Side-chain replacements in a minibinder against a DUF2195 domain protein

The site on this target, a DUF2195 domain-containing protein from Burkholderiales, posed a problem of mixed chemistry. Its strands and loops placed hydrophobic side chains among charged ones and polar backbone groups, and a partner covering such a surface has to make up for the water it strips from polar atoms. Every structure and every effect on binding described here was predicted by computation, and none was measured.

Target sequence: MNRYAISAALLAGSAFAAHADQITFQNDLSACASITATKTSTESNVVWANTRVQLRKSIGECGCLSALATYTSSVNRGGVRQVLQEGLIDLGSGGERKLVLATDPALVANKEVRVRLACTGPL

Starting binder, 66 residues: MLTAEEIAKIIIKIMKEEGIDKVIFVKGNQIAIFRFNPDYDYTDEEIEVKVRQLKNLLKVFVDDLQ

This is the structural model for those sequences.
């Protein structure tokens, strides 16, 4: 890969700088529900993702006791996984969901953000 | 009129005094959790981080805050 290919990827989301908008889902509930990110945005120092959920079947069939699932966002910082934000996502139906990823945009800048979905445990 | 920062400080004081370990923010289909350990002896710097996190969540989830 030459320098121009890397620079062009920066303009179109290069491998070195594309991490700022990159969201990876770790979906423990993938047999029941799928989730994809459509975009991220920042307002009042809060970063969130617009996502779309599709249900295959009730998450109760994946062992959950509630239609509310938990999510966490995290980044790799110096080889250590750092959790940035927790929340809940209603998986009782499909549709659009807006997830808070961080309360400080500097923590996600130029990083791949991992979002894990799992059954809700005790709150 | 209280700012979001002033409100965040009041909420953290109440959470510590009452032994409350989380606030759940709901706006439409957005649900975010602010966690706090009322039994942990936070440093001033750690409290400042918690105040900032809660302030920023308040500004997004509660209309018309400064």
């Amino acid at each position: 890969m030459n320098r121009y290919a890397i620079s062009a990827a920066l303009l179109a989301g290069s491998a070195f700088a594309a991490h700022a908008d990159q969201i990876t889902f770790q979906n423990d509930l993938s047999a029941c529900a799928s989730i994809t990110a459509t975009k991220t945005s920042t307002e009042s120092n809060v970063v969130w993702a617009n996502t779309r959920v599709q249900l295959r079947k009730s998450i109760g069939e994946c062992g959950c006791l509630s239609a509310l699932a938990t999510y966490t966002s995290s980044v790799n910082r110096g080889g250590v996984r750092q959790v940035l934000q927790e929340g809940l996502i209603d998986l009782g139906s499909g549709g659009e969901r807006k997830l808070v990823l961080a309360t400080d945009p500097a923590l996600v800048a130029n990083k791949e953000v991992r979002v894990r979905l799992a059954c809700t445990g005790p709150l | 009129m209280l700012t979001a920062e002033e409100i965040a400080k009041i909420i953290i004081k109440i959470m510590k005094e009452e032994g409350i370990d989380k606030v759940i923010f709901v706006k439409g289909n957005q649900i975010a959790i602010f966690r706090f350990n009322p039994d942990y002896d936070y440093t001033d710097e750690e409290i400042e981080v918690k105040v900032r996190q809660l302030k920023n969540l308040l500004k997004v989830f509660v209309d018309d805050l400064q």

Each mutant was made from the best design so far, called the reference, and compared with it. The starting binder was the first reference, and a replacement was carried forward only where stated.

A32Y put a large aromatic ring on the binder's second strand, where Ala32 had rested against target Val100. Predicted binding was far weaker. The mutant could not be placed reliably on the target, so no new contacts could be read. Probably a space that suited a methyl group could not accommodate tyrosine.

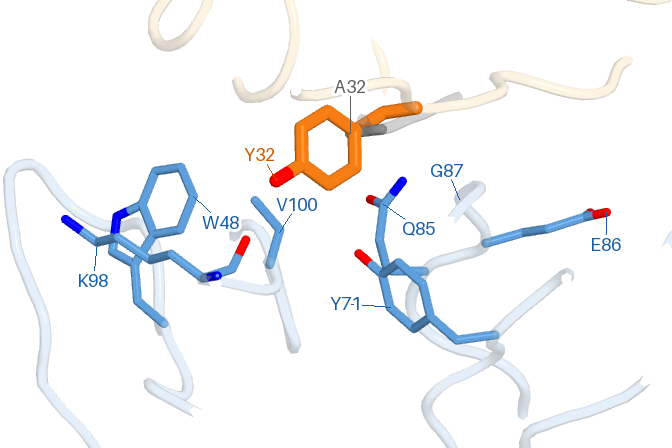
A32Y near target Trp48, Tyr71, Gly87 and Val100, with the old side chain in gray, the new one in orange and target residues in blue. Dashes in these pictures mark polar contacts in a single prediction; the text follows the consensus of the predictions, so the two can differ.

Q53E introduced a negative charge on the binder's second helix, where Gln53 only grazed target Thr103. The mutant ranked about level with the reference. Glu53 grazed Thr103 in the same way, while binder Val60 gained contact with target Glu43 and binder Lys22 lost contact with target Leu123. The position seemed too peripheral for the charge to matter.

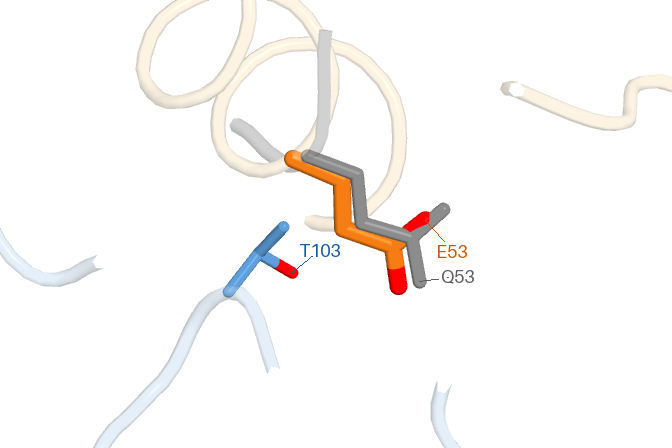
Q53E beside target Thr103.

L57H exchanged a second-helix leucine, which lay against target Thr103, for histidine. This was predicted to destabilize the complex severely, and no dependable binding geometry emerged. A rigid, polar ring was probably a poor substitute for an aliphatic side chain where the helix met the target.

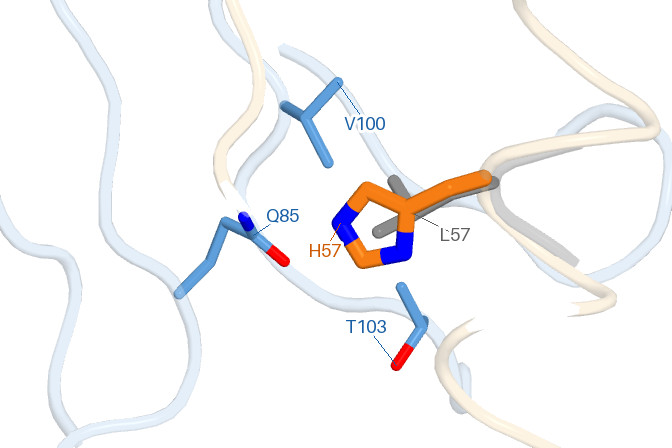
L57H laid onto the earlier design's pose, with target Gln85, Val100 and Thr103.

N29Q lengthened a binder loop residue that brushed target Glu96 and Arg97. Predicted binding was essentially unchanged. Gln29 made fuller contact with Arg97, presumably through its extra methylene, but that contact brought no evident benefit.

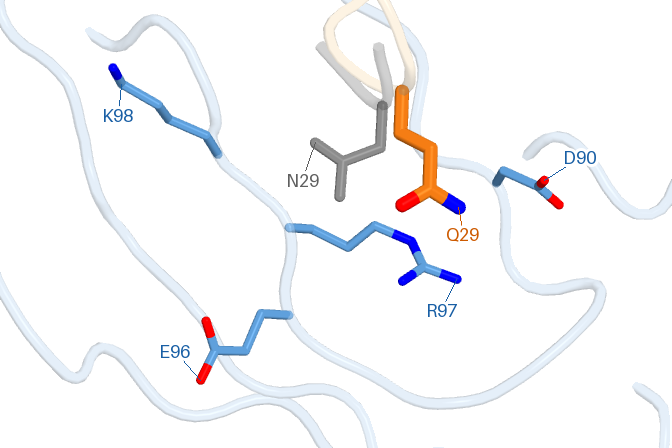
N29Q with target Asp90, Glu96, Arg97 and Lys98.

I33S placed a small polar residue on the second strand. Binder Ile33 had hydrogen-bonded through its backbone to target Gln85 and to the backbone of Glu86, while lying against target Glu86, Gly87 and Leu88. The mutant ranked far lower, and its position on the target was uncertain. Serine has the same backbone groups, so the likely cause was the loss of a side chain that covered the strand pairing and favored an extended conformation.

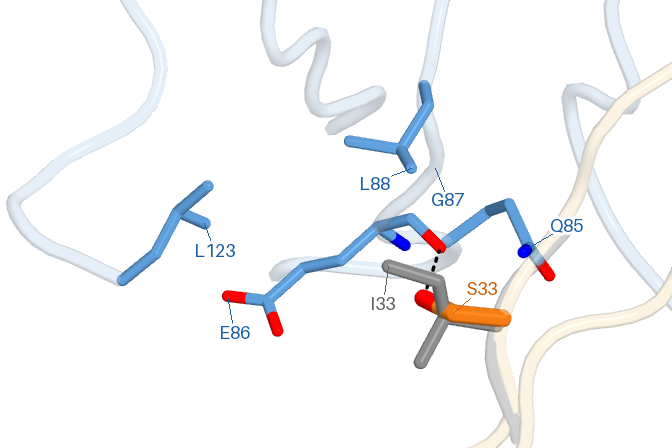
I33S with target Gln85, Glu86, Gly87, Leu88 and Leu123.

Q30Y enlarged binder Gln30, a second-strand residue in contact with target Lys98. Predicted binding was weaker. Tyr30 kept the Lys98 contact and also reached target Trp48, so the contacts alone did not explain the loss. The ring may have crowded this end of the strand.

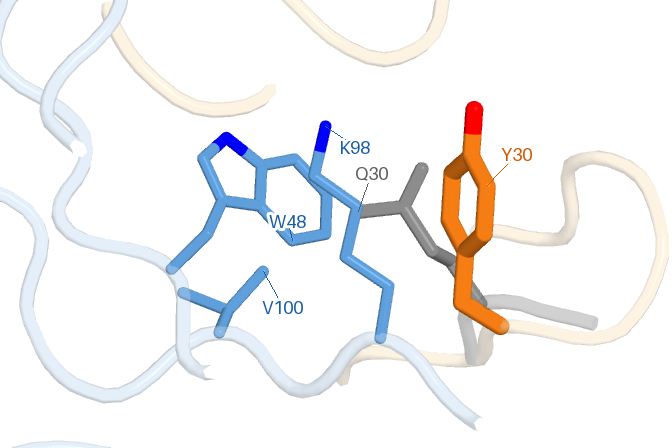
Q30Y with target Trp48, Lys98 and Val100.

F61T replaced the second-helix phenylalanine that leaned on target Val100. The result was a large drop in rank, with no well-defined complex. Threonine is smaller, more polar and less suited to a helix, and it probably left a gap where the ring had been.

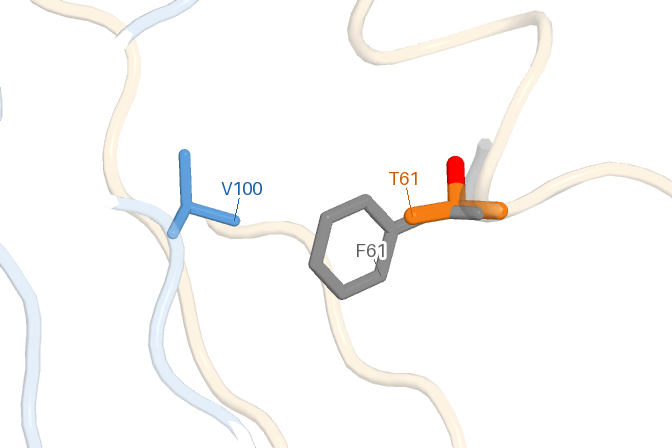
F61T beside target Val100.

I31Q put an amide side chain at binder Ile31, which touched target Leu88 and shared a backbone hydrogen bond with it. Predicted binding fell sharply, and the mutant had no trustworthy placement. A flexible, polar side chain was probably a poor cover for the hydrophobic surface around Leu88.

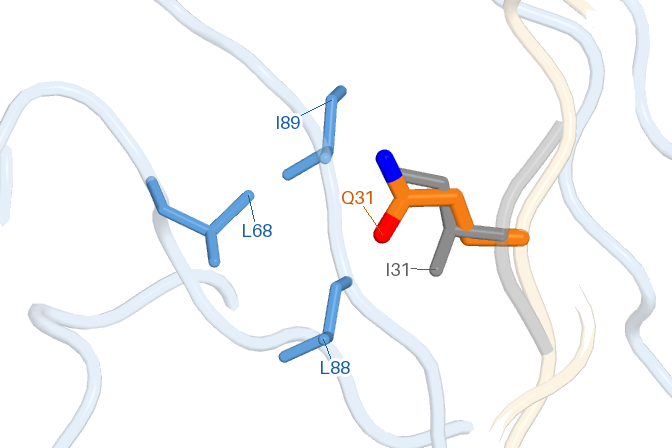
I31Q with target Leu68, Leu88 and Ile89.

I33T changed the binder isoleucine that ran along target Gln85 to Leu88, this time keeping a branch at the beta carbon. The replacement was predicted to destabilize the complex greatly. As with serine, no reliable arrangement was found. Since threonine suits strands well, the two results suggested that position 33 needed hydrophobic bulk and that strand preference alone was insufficient.

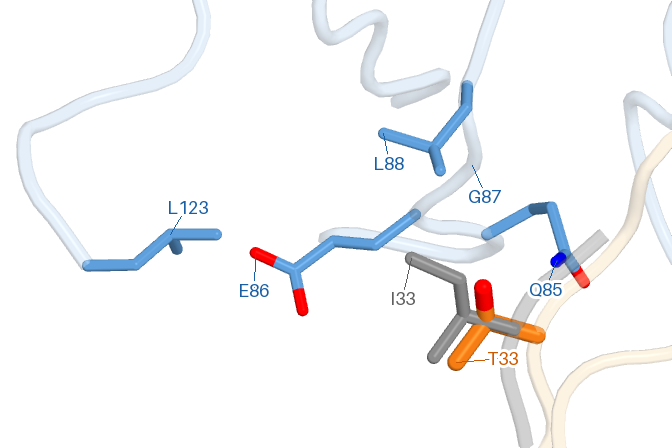
I33T with target Gln85, Glu86, Gly87, Leu88 and Leu123.

I31L swapped binder Ile31, the partner of target Leu88, for its isomer. The mutant ranked lower. Leu31 still touched Leu88, but the backbone hydrogen bond was gone, as was the contact between binder Lys22 and target Leu123. Moving the branch may have loosened the strand pairing without adding any contact in return.

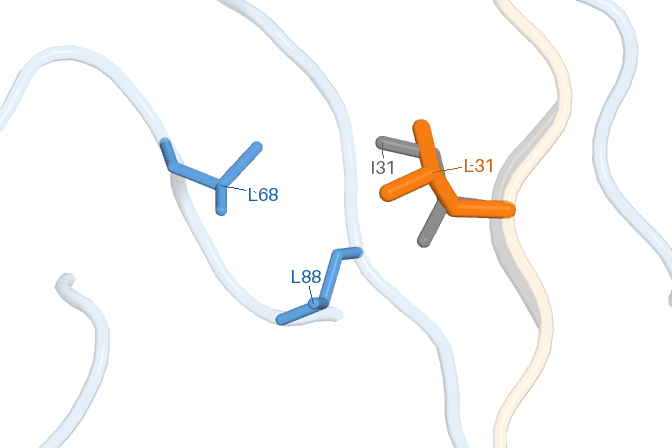
I31L with target Leu68 and Leu88.

R35L put a neutral side chain on the second strand, where binder Arg35 lay against target Glu86 and formed a salt bridge with it. Predicted binding was much weaker, and the complex could not be modelled with confidence. Leucine offers a carboxylate neither charge nor hydrogen bonds, so loss of the ion pair was the likely cause.

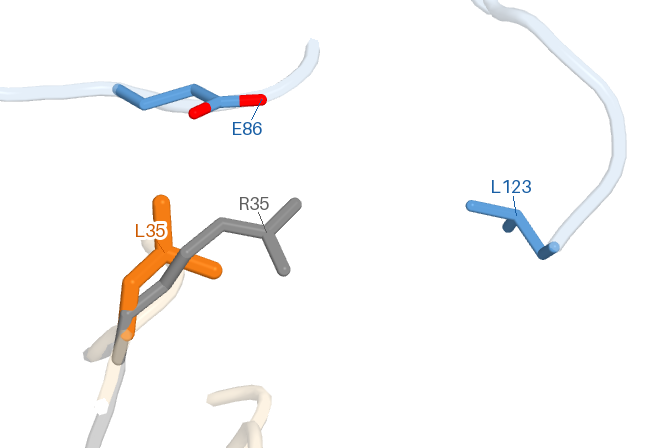
R35L with target Glu86 and Leu123.

F61I substituted an aliphatic side chain for the binder ring that touched target Val100. It ranked far below the reference, with no settled position on the target. Together with F61T, this suggested that hydrophobicity alone was not enough. The size or flat shape of the ring may have mattered, although both replacements also put a beta branch into a helix.

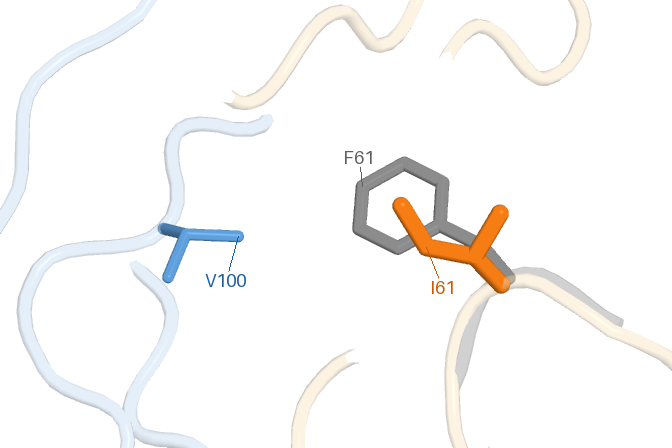
F61I beside target Val100.

N37D converted an amide to an acid in a binder loop, at a residue with no consistent target contact. The ranking hardly moved. Asp37 also stayed clear of the target, so its charge was probably accommodated by solvent.

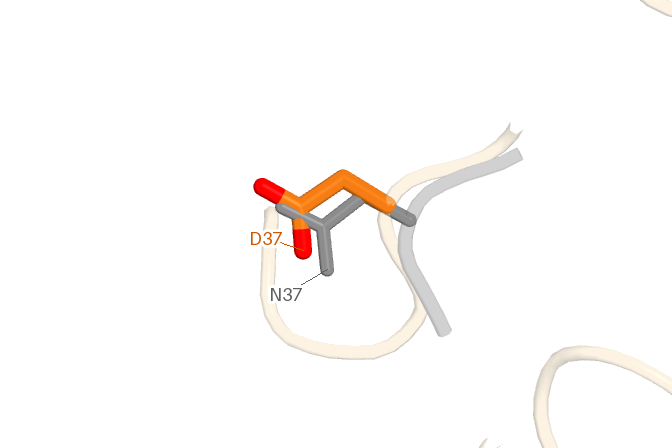
N37D, with no target residue near enough to be drawn.

F25L reduced the size of Phe25, on the binder's first strand, which had no lasting contact with the target. Predicted binding was stronger, and this mutant became the reference. Leu25 made no lasting contact either, and binder Ala32 lost its contact with target Val100, so the interface did not account for the gain. A change in the binder's internal packing was one possible explanation.

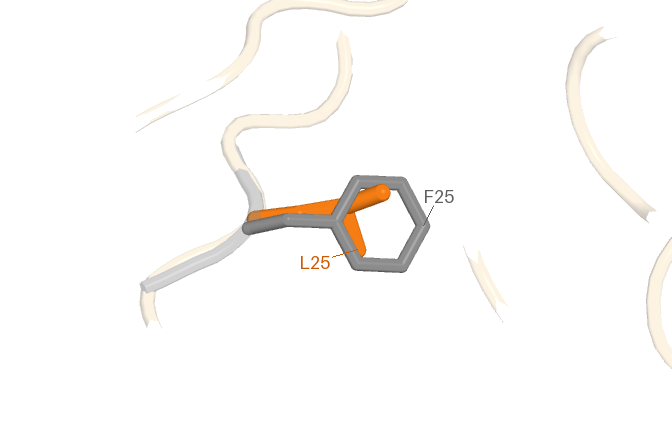
F25L, with no target residue within drawing range.

I31Y, made on the F25L background, brought an aromatic ring to the position where isoleucine met target Leu88 through both packing and a backbone hydrogen bond. The mutant ranked higher, making F25L+I31Y the reference. Tyr31 touched target Leu68 as well as Leu88, although the backbone bond was absent. Binder Ile24 also gained contact with target Leu88, and binder Val60 with target Glu43. Leucine at position 31 had lost the same bond without reaching Leu68, so wider hydrophobic coverage plausibly made the difference, though the two were tested on different backgrounds.

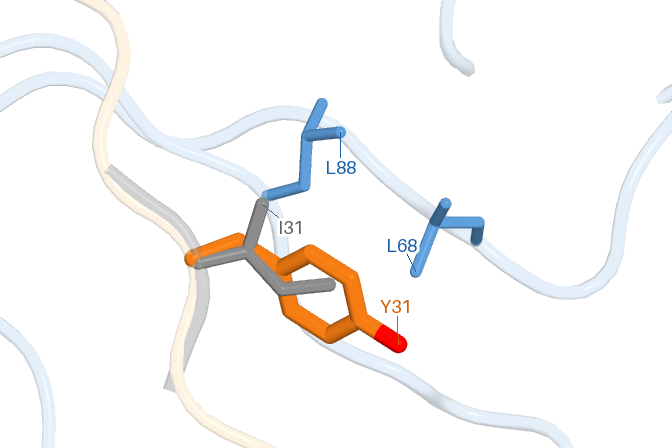
I31Y with target Leu68 and Leu88.

Y31T put a short, branched residue in place of the tyrosine that spanned target Leu68 and Leu88. Predicted binding was far weaker than for the reference. Thr31 touched Leu88 and hydrogen-bonded to its backbone but did not reach Leu68, and binder Leu57 lost a contact with target Val100. A hydrogen bond apparently could not make up for the missing nonpolar surface, in keeping with the result for glutamine.

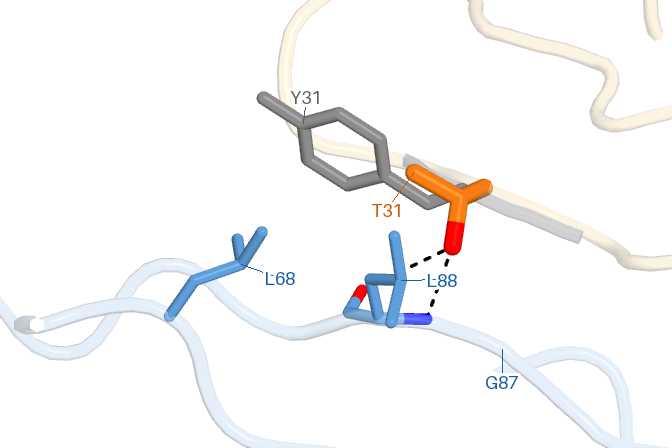
Y31T with target Leu68, Gly87 and Leu88.

Q30A shortened binder Gln30, which in this reference touched target Trp48 and Lys98. The replacement was predicted to stabilize the complex and was carried forward. Ala30 kept the Trp48 contact and gave up Lys98, and the backbone hydrogen bond between binder Tyr31 and target Leu88 formed. A small side chain probably let the strand settle closer to the target, which also fitted the lower rank of the bulky Q30Y.

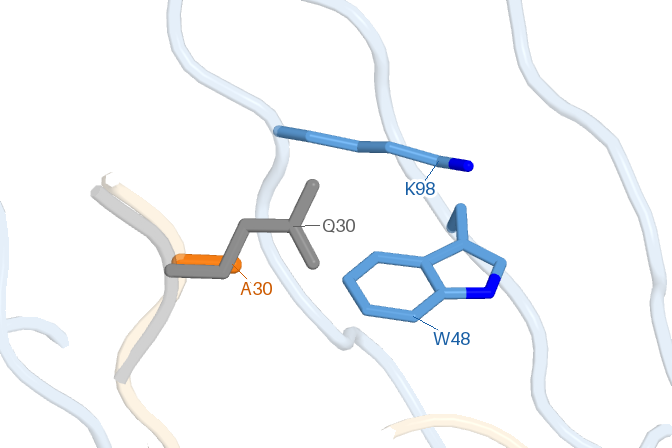
Q30A with target Trp48 and Lys98.

N56F placed a phenyl ring on the second helix, where binder Asn56 hydrogen-bonded to the backbone of target Thr103. The mutant ranked lower and was not kept. Phe56 lay against target Asn45, and the bond to Thr103 was lost. Contact between a nonpolar ring and a polar loop residue was probably worth less than the hydrogen bond it displaced.

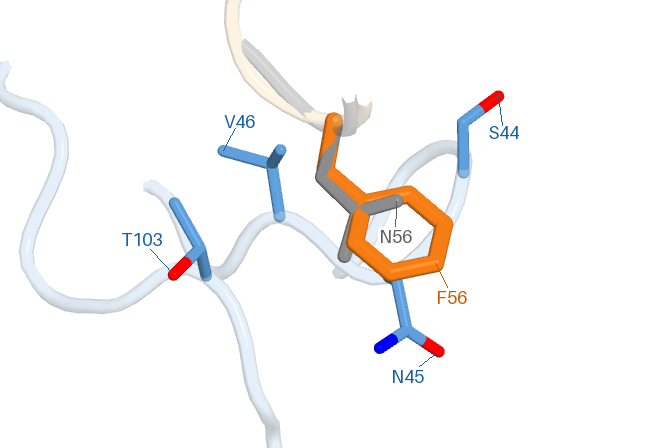
N56F with target Ser44, Asn45, Val46 and Thr103.

The best design overall was F25L+Q30A+I31Y. It ranked far above the starting binder, and its interface was predicted with confidence.

Final sequence: MLTAEEIAKIIIKIMKEEGIDKVILVKGNAYAIFRFNPDYDYTDEEIEVKVRQLKNLLKVFVDDLQ

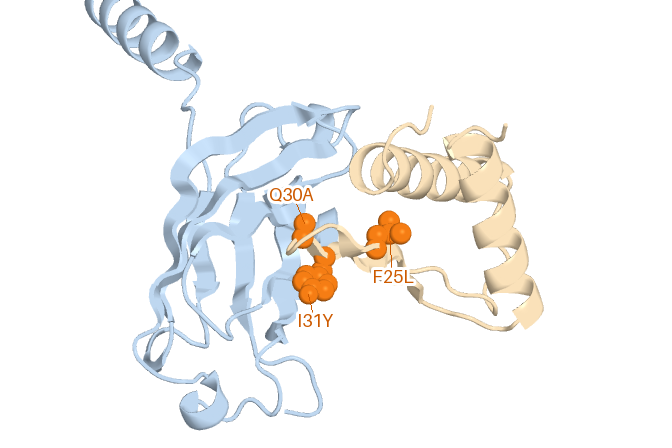
The whole final complex, with the target in pale blue, the binder in pale orange and the side chains changed by F25L+Q30A+I31Y as orange spheres.

Against this target, the predictions favored a binder strand that paired with the backbone of target Glu86 and Leu88. Along that strand they preferred small side chains at binder positions 30 and 32, an aromatic ring at 31 long enough to cover target Leu68 and Leu88, hydrophobic isoleucine at 33, and arginine at 35 to pair with target Glu86. On the first strand, leucine was preferred to phenylalanine at 25, for reasons the contacts did not reveal.

The binder's second helix carried most of the remaining modelled interface. There the predictions favored asparagine at 56 for the backbone of target Thr103, leucine at 57 against target Val100 and Thr103, and phenylalanine at 61 against target Trp48 and Val100. Binder Val60 touched target Glu43, Val46 and Trp48 but was never varied, and positions 29, 37 and 53 tolerated conservative replacements. The predictions argued against bulky rings at binder positions 30, 32 and 56, glutamine or threonine at 31, small polar residues at 33, histidine at 57, removal of the charge at 35, and smaller beta-branched residues at 61.